The target is a stress-response A/B barrel domain-containing protein from the fungus Sistotremastrum, or possibly one domain of it.

Target sequence: MPVLIKFTPTSTESDKRAWADSLAALKDLIPQVKDIKIGTKIPHVKDGGWDNGAILTFDNKSDLDIYAKAKPHVDYQAATADLTLDKLIFDIEV

Starting minibinder, 64 residues: SKPTLEIFIDKKNGIIAVFLIFRDEDGKEEVVFVVFKGEEDVEEWVKELTKEMEENGGTVRIYK

Structure prediction before any mutation:
């Protein structure tokens, strides 16, 4: 499941690193998350302003649903909300 | 190890995300990505990148 994010204009590089680290930590906190790959962006003039991207891997839809409701994920969303201008989640079956 | 190209297509928003996953000489996994908004020339670009990846022994996965 890929996820793209646009950061607010006021976000610092430290904030963006914290975003990436916080997302990566969910693999260790939520057993249903099999892997998280944080990608480095290659800039492109027609990229639509998406700043960062990641791939989250689940065994099935049920594990994805458990992740969506898990407290570490909900806490992560709350902790990063001020950094996030927009988020796109690709709705793709594993 | 063989590189992997994962191409994700969101037709609803007209966005294509391309992730390249590979390992450097030290065995460290590296992930880079590029995003395209719009569909102009993207299918041709994807076709050319797929051909080049497969000619070099890599794997391509396309998700729609």
């Amino acid at each position: 499941m890929p996820v793209l994010i646009k950061f607010t204009p006021t976000s610092t590089e430290s904030d963006k690193r914290a975003w990436a680290d916080s997302l990566a930590a969910l693999k260790d906190l939520i057993p249903q998350v099999k892997d998280i790959k944080i990608g480095t962006k290659i800039p492109h003039v027609k990229d639509g302003g998406w700043d960062n991207g990641a791939i989250l891997t689940f065994d099935n839809k049920s594990d994805l649903d458990i992740y969506a409701k898990a407290k570490p994920h909900v806490d992560y969303q709350a902790a990063t909300a001020d950094l996030t201008l927009d988020k796109l989640i690709f709705d793709i079956e594993v | 190890s063989k590189p992997t190209l994962e191409i994700f297509i969101d037709k609803k928003n007209g966005i294509i995300a391309v992730f390249l996953i590979f390992r450097d000489e030290d065995g460290k996994e590296e992930v880079v990505f590029v995003v395209f908004k719009g569909e102009e020339d993207v299918e041709e670009w994807v076709k050319e990148l797929t051909k080049e990846m497969e000619e070099n022994g890599g794997t391509v996965r396309i998700y729609k």

The site combines a largely hydrophobic sheet face, including target Leu4, Ile55, Leu88 and Phe90, with a loop running from Gly39 to Trp50. The binder lays side chains against the sheet, while its third strand forms backbone hydrogen bonds with target Thr40 and Ile42. All structures and binding effects described here are computed, and none has been tested experimentally.

## Step 1: V32Y

The V32Y variant is predicted to form a tighter complex than the starting design. On the binder's third strand, valine touches target Ile42, whereas tyrosine reaches Thr40 as well. Broader coverage of the loop probably explains the gain, and this variant becomes the incumbent, the best design so far.

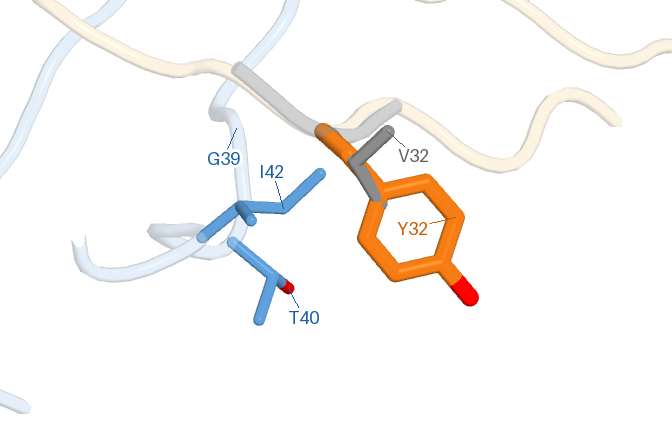
V32Y, with the old side chain gray, the new one orange, and target Gly39, Thr40 and Ile42 blue. Only one of the repeated predictions is pictured each time, with dashes for its possible hydrogen bonds; the description keeps to bonds found in a majority of the models.

## Step 2: F8Y

When F8Y enters the binder, predicted affinity holds. Either ring on the first strand contacts target Pro2, Ile55, Phe90 and Ile92, and the added hydroxyl finds no hydrogen-bond partner there. Phenylalanine stays.

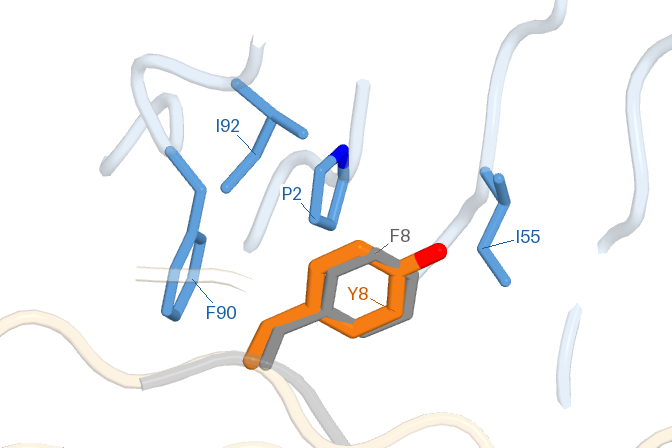
F8Y beside target Pro2, Ile55, Phe90 and Ile92.

## Step 3: E29L

The E29L variant binds about as well as the incumbent in the model. Leucine trades the third strand's salt bridge to target Lys37 for packing against it, and removes a negative charge near target Asp35. These effects may cancel, and glutamate is retained.

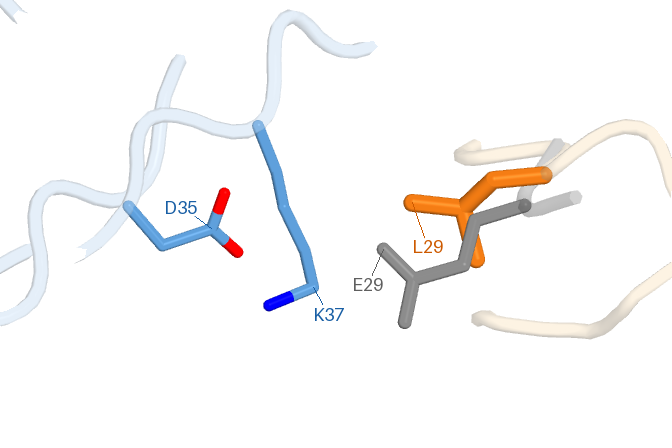
E29L beside target Asp35 and Lys37.

## Step 4: V35G

For V35G, binding is expected to be weaker than the incumbent's. Binder Val35, on the third strand, rests against target Leu4, Asp47 and Trp50, while glycine only grazes Asp47. The backbone hydrogen bond between binder Lys37 and target Lys46 also disappears. Lost packing and a more flexible strand are likely causes, and valine stays.

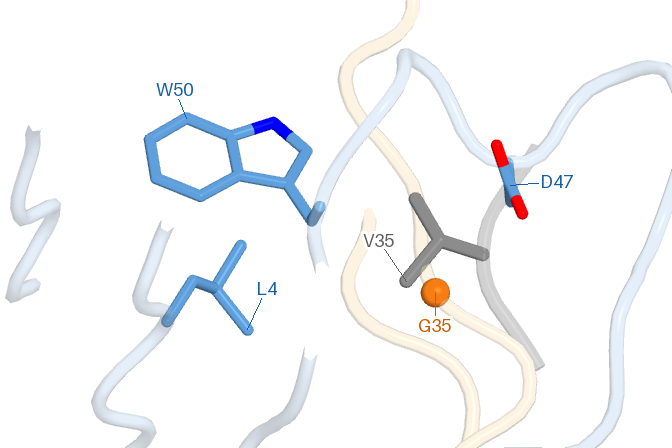
V35G beside target Leu4, Asp47 and Trp50.

## Step 5: V31I

With V31I, computed affinity stays where it was. Both third-strand residues lie against target Lys37, Ile38 and Gly39 and share a backbone hydrogen bond with Thr40. The extra carbon reaches nothing new, and the incumbent stands.

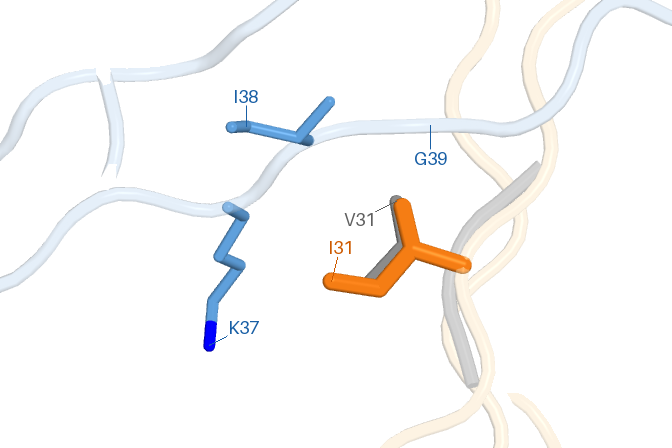
V31I beside target Lys37, Ile38 and Gly39.

## Step 6: A17N and V35T

The complex carrying A17N and V35T is predicted to be far weaker, and the pair is dropped. In the incumbent, second-strand Ala17 meets target Leu4 and Phe90, and binder Val35 also touches Leu4. The variant cannot be placed reliably on the target. Burying polar groups in this hydrophobic patch may be costly, but neither substitution can be blamed alone.

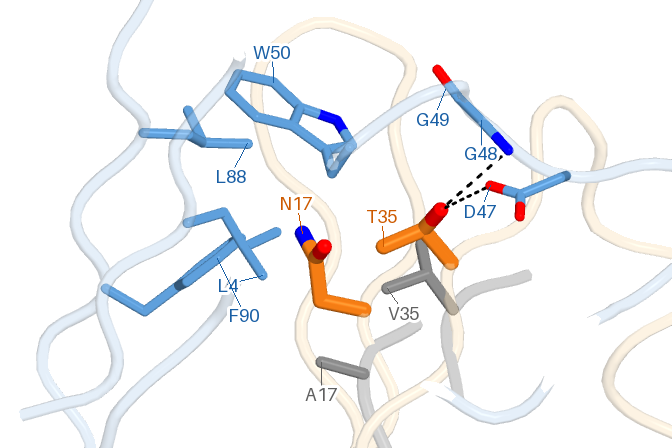
A17N and V35T with target Leu4, Asp47, Trp50, Leu88 and Phe90 among the residues shown.

## Step 7: F33Y

Introducing F33Y lowers predicted affinity. Binder Phe33, midway along the third strand, nestles among target Leu4, Gly39, Thr40, Lys41, Asn52 and Gly53. Tyrosine keeps these contacts and adds hydrogen bonds to the target backbone from Trp50 to Gly53. Those bonds may not repay the cost of stripping water from the hydroxyl, and phenylalanine remains.

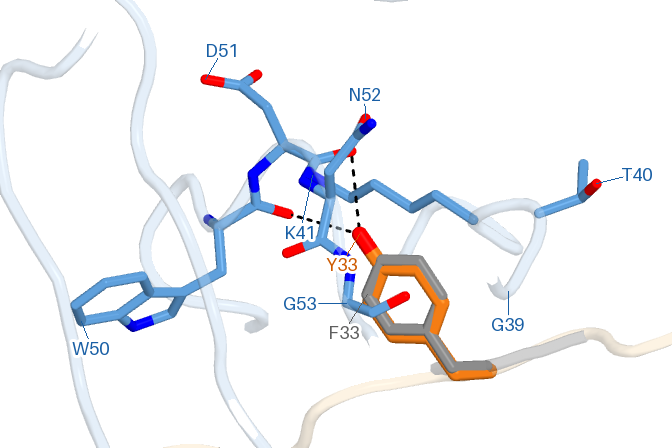
F33Y among target Gly39 to Lys41 and Trp50 to Gly53.

## Step 8: F19Y

The F19Y variant is modelled to bind worse and is set aside. On the second strand, tyrosine preserves packing with target Gly53, Ala54 and Ile55, reaches Pro2, and hydrogen-bonds to the backbone of Val3 and Ala54. Binder Lys12 gains contacts, but binder Phe8 leaves target Pro2, Ile55 and Phe90. Hydroxyl burial or this rearrangement could account for the loss.

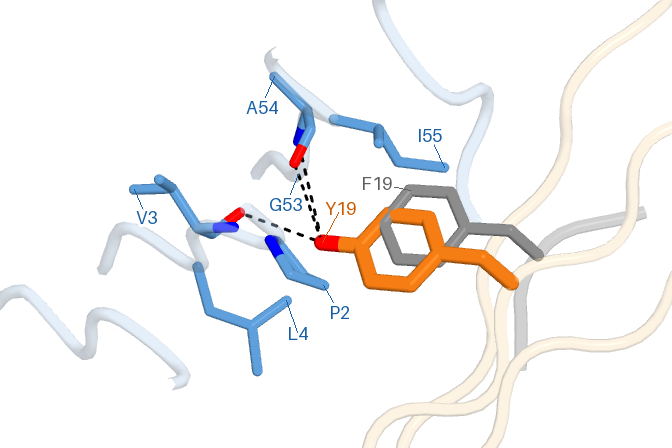
F19Y among target Pro2 to Leu4 and Gly53 to Ile55.

## Step 9: V34I

For V34I, expected binding is on par with the incumbent's. This third-strand valine touches target His44, and isoleucine extends to Ile42 too. The added hydrophobic contact appears to count for little and is not carried forward.

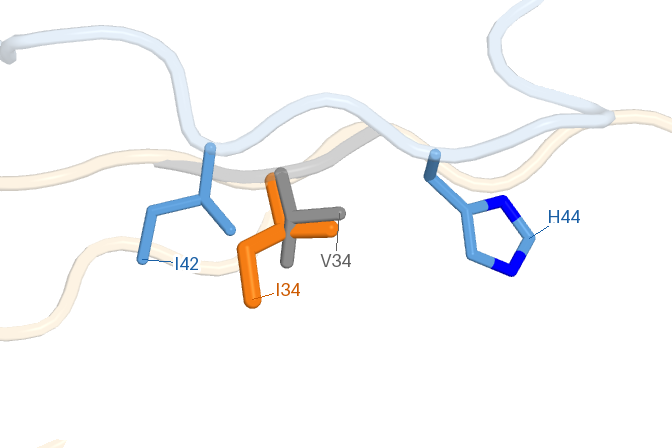
V34I beside target Ile42 and His44.

## Step 10: F36N

With F36N, predicted affinity is unchanged, as is the incumbent. At the end of the third strand, asparagine still contacts target His44. Binder Glu39 gains a salt bridge to target Lys46, while binder Phe33 loses target Leu4. The ring at position 36 seems dispensable.

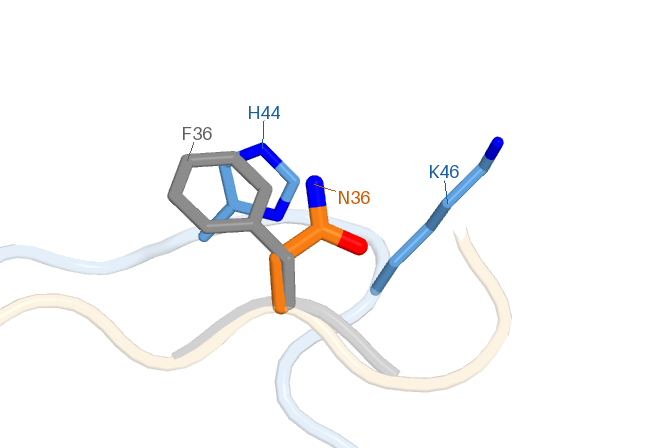
F36N beside target His44 and Lys46.

## Step 11: V31H

The V31H complex is computed to be about as tight as the incumbent's, so valine stays. Histidine gives up target Ile38 and Gly39 but keeps Lys37 and the backbone bond to Thr40. Together with V31I, this suggests that the backbone matters more here than the side chain.

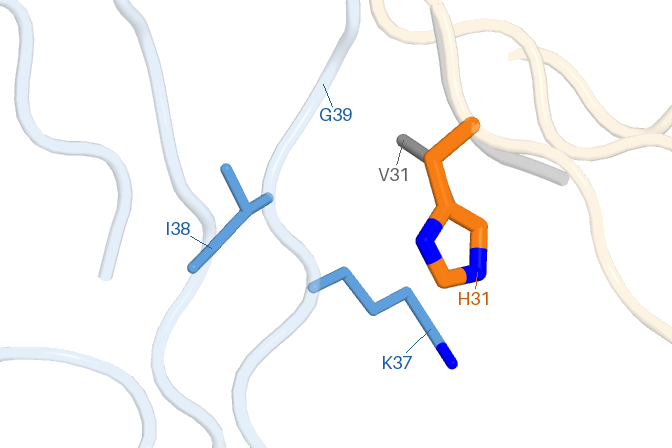
V31H beside target Lys37, Ile38 and Gly39.

## Step 12: V34R

When V34R enters the binder, predicted affinity rises, giving a new incumbent. Arginine keeps target His44, adds Ile42, and hydrogen-bonds to the backbone of Pro43. Since isoleucine packs against the same residues without benefit, the hydrogen bond is a plausible cause. The first strand's contacts also shift: binder Lys12 engages target Leu88 and Ile89, and binder Phe8 loses target Pro2, Ile55 and Phe90.

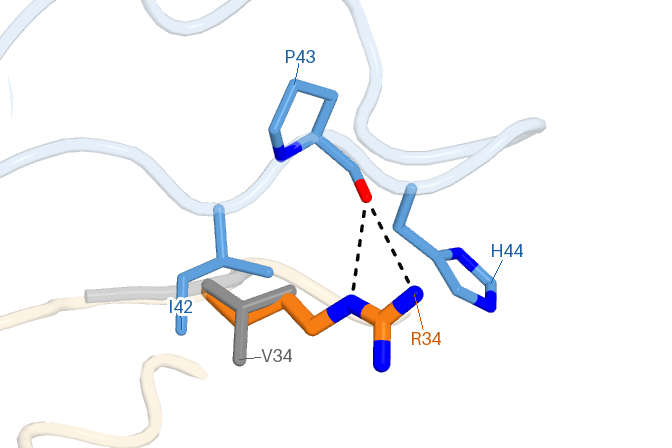
V34R beside target Ile42, Pro43 and His44.

## Step 13: D10V and G38E

The variant with D10V and G38E binds better in the model, and both are carried forward. On the first strand, aspartate lies against target Pro2 and Phe90, a nonpolar surface that should suit valine, which also reaches Ile92. In a binder loop, Glu38 just brushes target Lys46, where glycine has no consistent contact. Their separate contributions are unresolved.

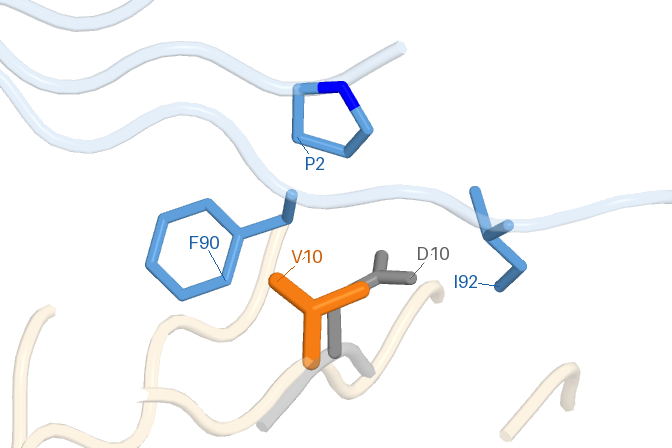
D10V beside target Pro2, Phe90 and Ile92.

## Step 14: N13Q and D41I

For N13Q with D41I, binding is expected to match the incumbent's. Before and after, binder loop position 13 only skims target Leu88, and helix position 41 only skims target His44. Both seem peripheral, and neither substitution is kept.

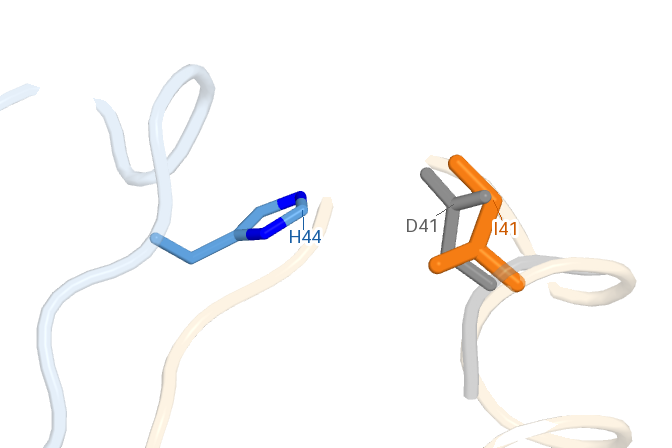
D41I beside target His44.

## Step 15: A17Q and E29K

With A17Q and E29K, predicted affinity falls sharply, and the incumbent stands. No dependable bound arrangement emerges. Glutamine may crowd target Leu4 and Phe90 where alanine fits, and lysine would replace the salt bridge to target Lys37 with repulsion. Both pairs that enlarge binder Ala17 fare badly, although neither isolates it.

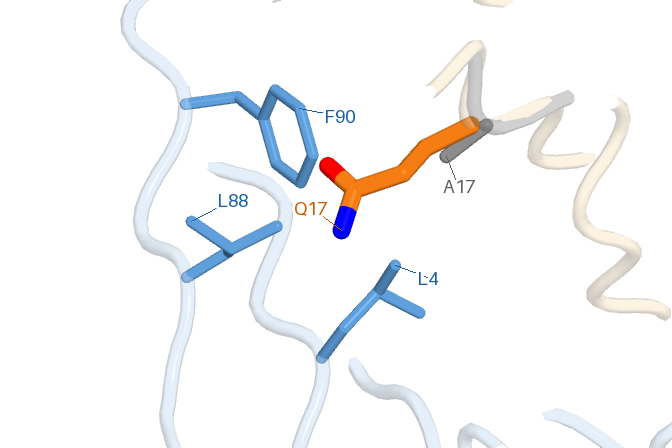
A17Q, laid onto the earlier design's pose, beside target Leu4, Leu88 and Phe90.

## Step 16: V35L

The V35L complex is predicted to be far weaker, so valine stays. Leucine still meets target Leu4, Asp47 and Trp50, and its backbone gains a hydrogen bond to His44, but binder Ala17 loses target Leu4. The contacts hardly explain so large a drop. Since glycine also loses ground, the site may favor valine's size and strand-friendly branching.

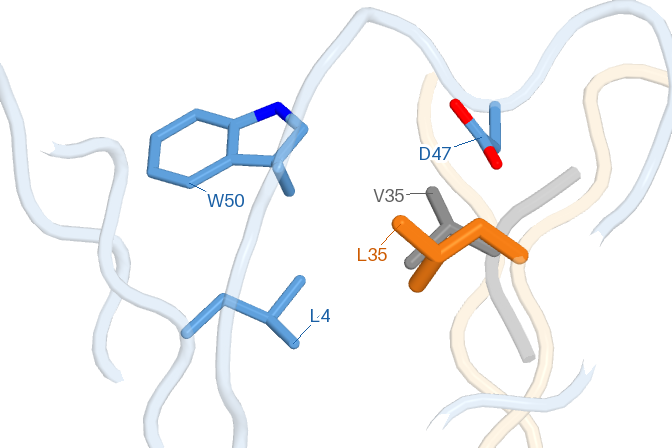
V35L beside target Leu4, Asp47 and Trp50.

## Step 17: N13L

Introducing N13L leaves computed affinity level. Leucine in this binder loop, like asparagine, makes only glancing contact with target Leu88, probably too little to reward hydrophobicity. Asparagine is retained.

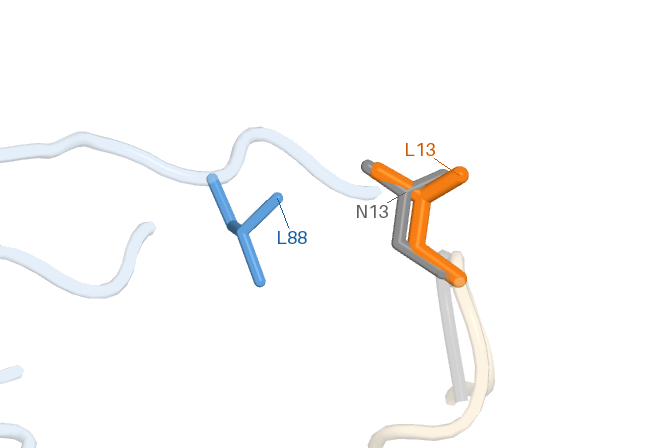
N13L beside target Leu88.

## Step 18: L20I

The L20I variant is predicted to bind about the same and is not adopted. This second-strand position loses a marginal contact with target Ile42, while binder Asp41 settles against target His44 and binder Glu29 is no longer close to target Asp35. These shifts seem to have little net effect.

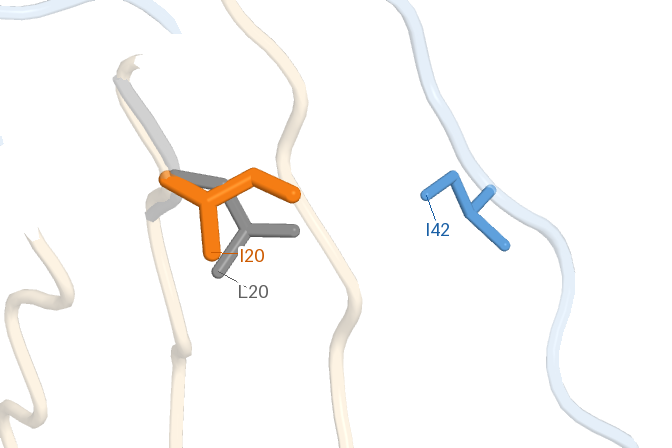
L20I beside target Ile42.

## What the target favors

The best design is that of step 13, carrying D10V, V32Y, V34R and G38E. It is predicted to bind far better than the start, through a confidently modelled interface.

Final sequence: SKPTLEIFIVKKNGIIAVFLIFRDEDGKEEVYFRVFKEEEDVEEWVKELTKEMEENGGTVRIYK

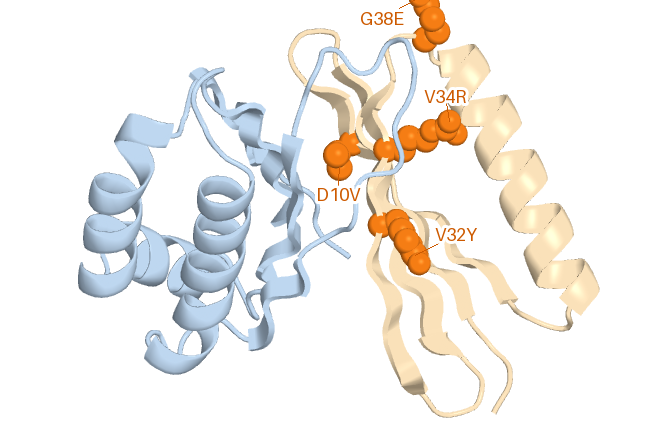
The final complex, with the target pale blue, the binder pale orange, and side chains that differ from the start as orange spheres.

The predictions favor a binder strand paired with the backbone of target Thr40 and Ile42, beside a closely fitted nonpolar core: phenylalanine at binder positions 19 and 33, valine at 35 and probably alanine at 17. Along the target loop, they favor a broad aromatic side chain at binder position 32 and a long hydrogen-bond donor at 34. Valine at 10 and glutamate at 38 are supported as a pair.

Binder positions 8, 13, 20, 29, 31, 36 and 41 tolerate at least some change without predicted gain. The models disfavor hydroxyls on the two core rings, a smaller or larger residue at 35, and the combinations that place a larger polar side chain at 17.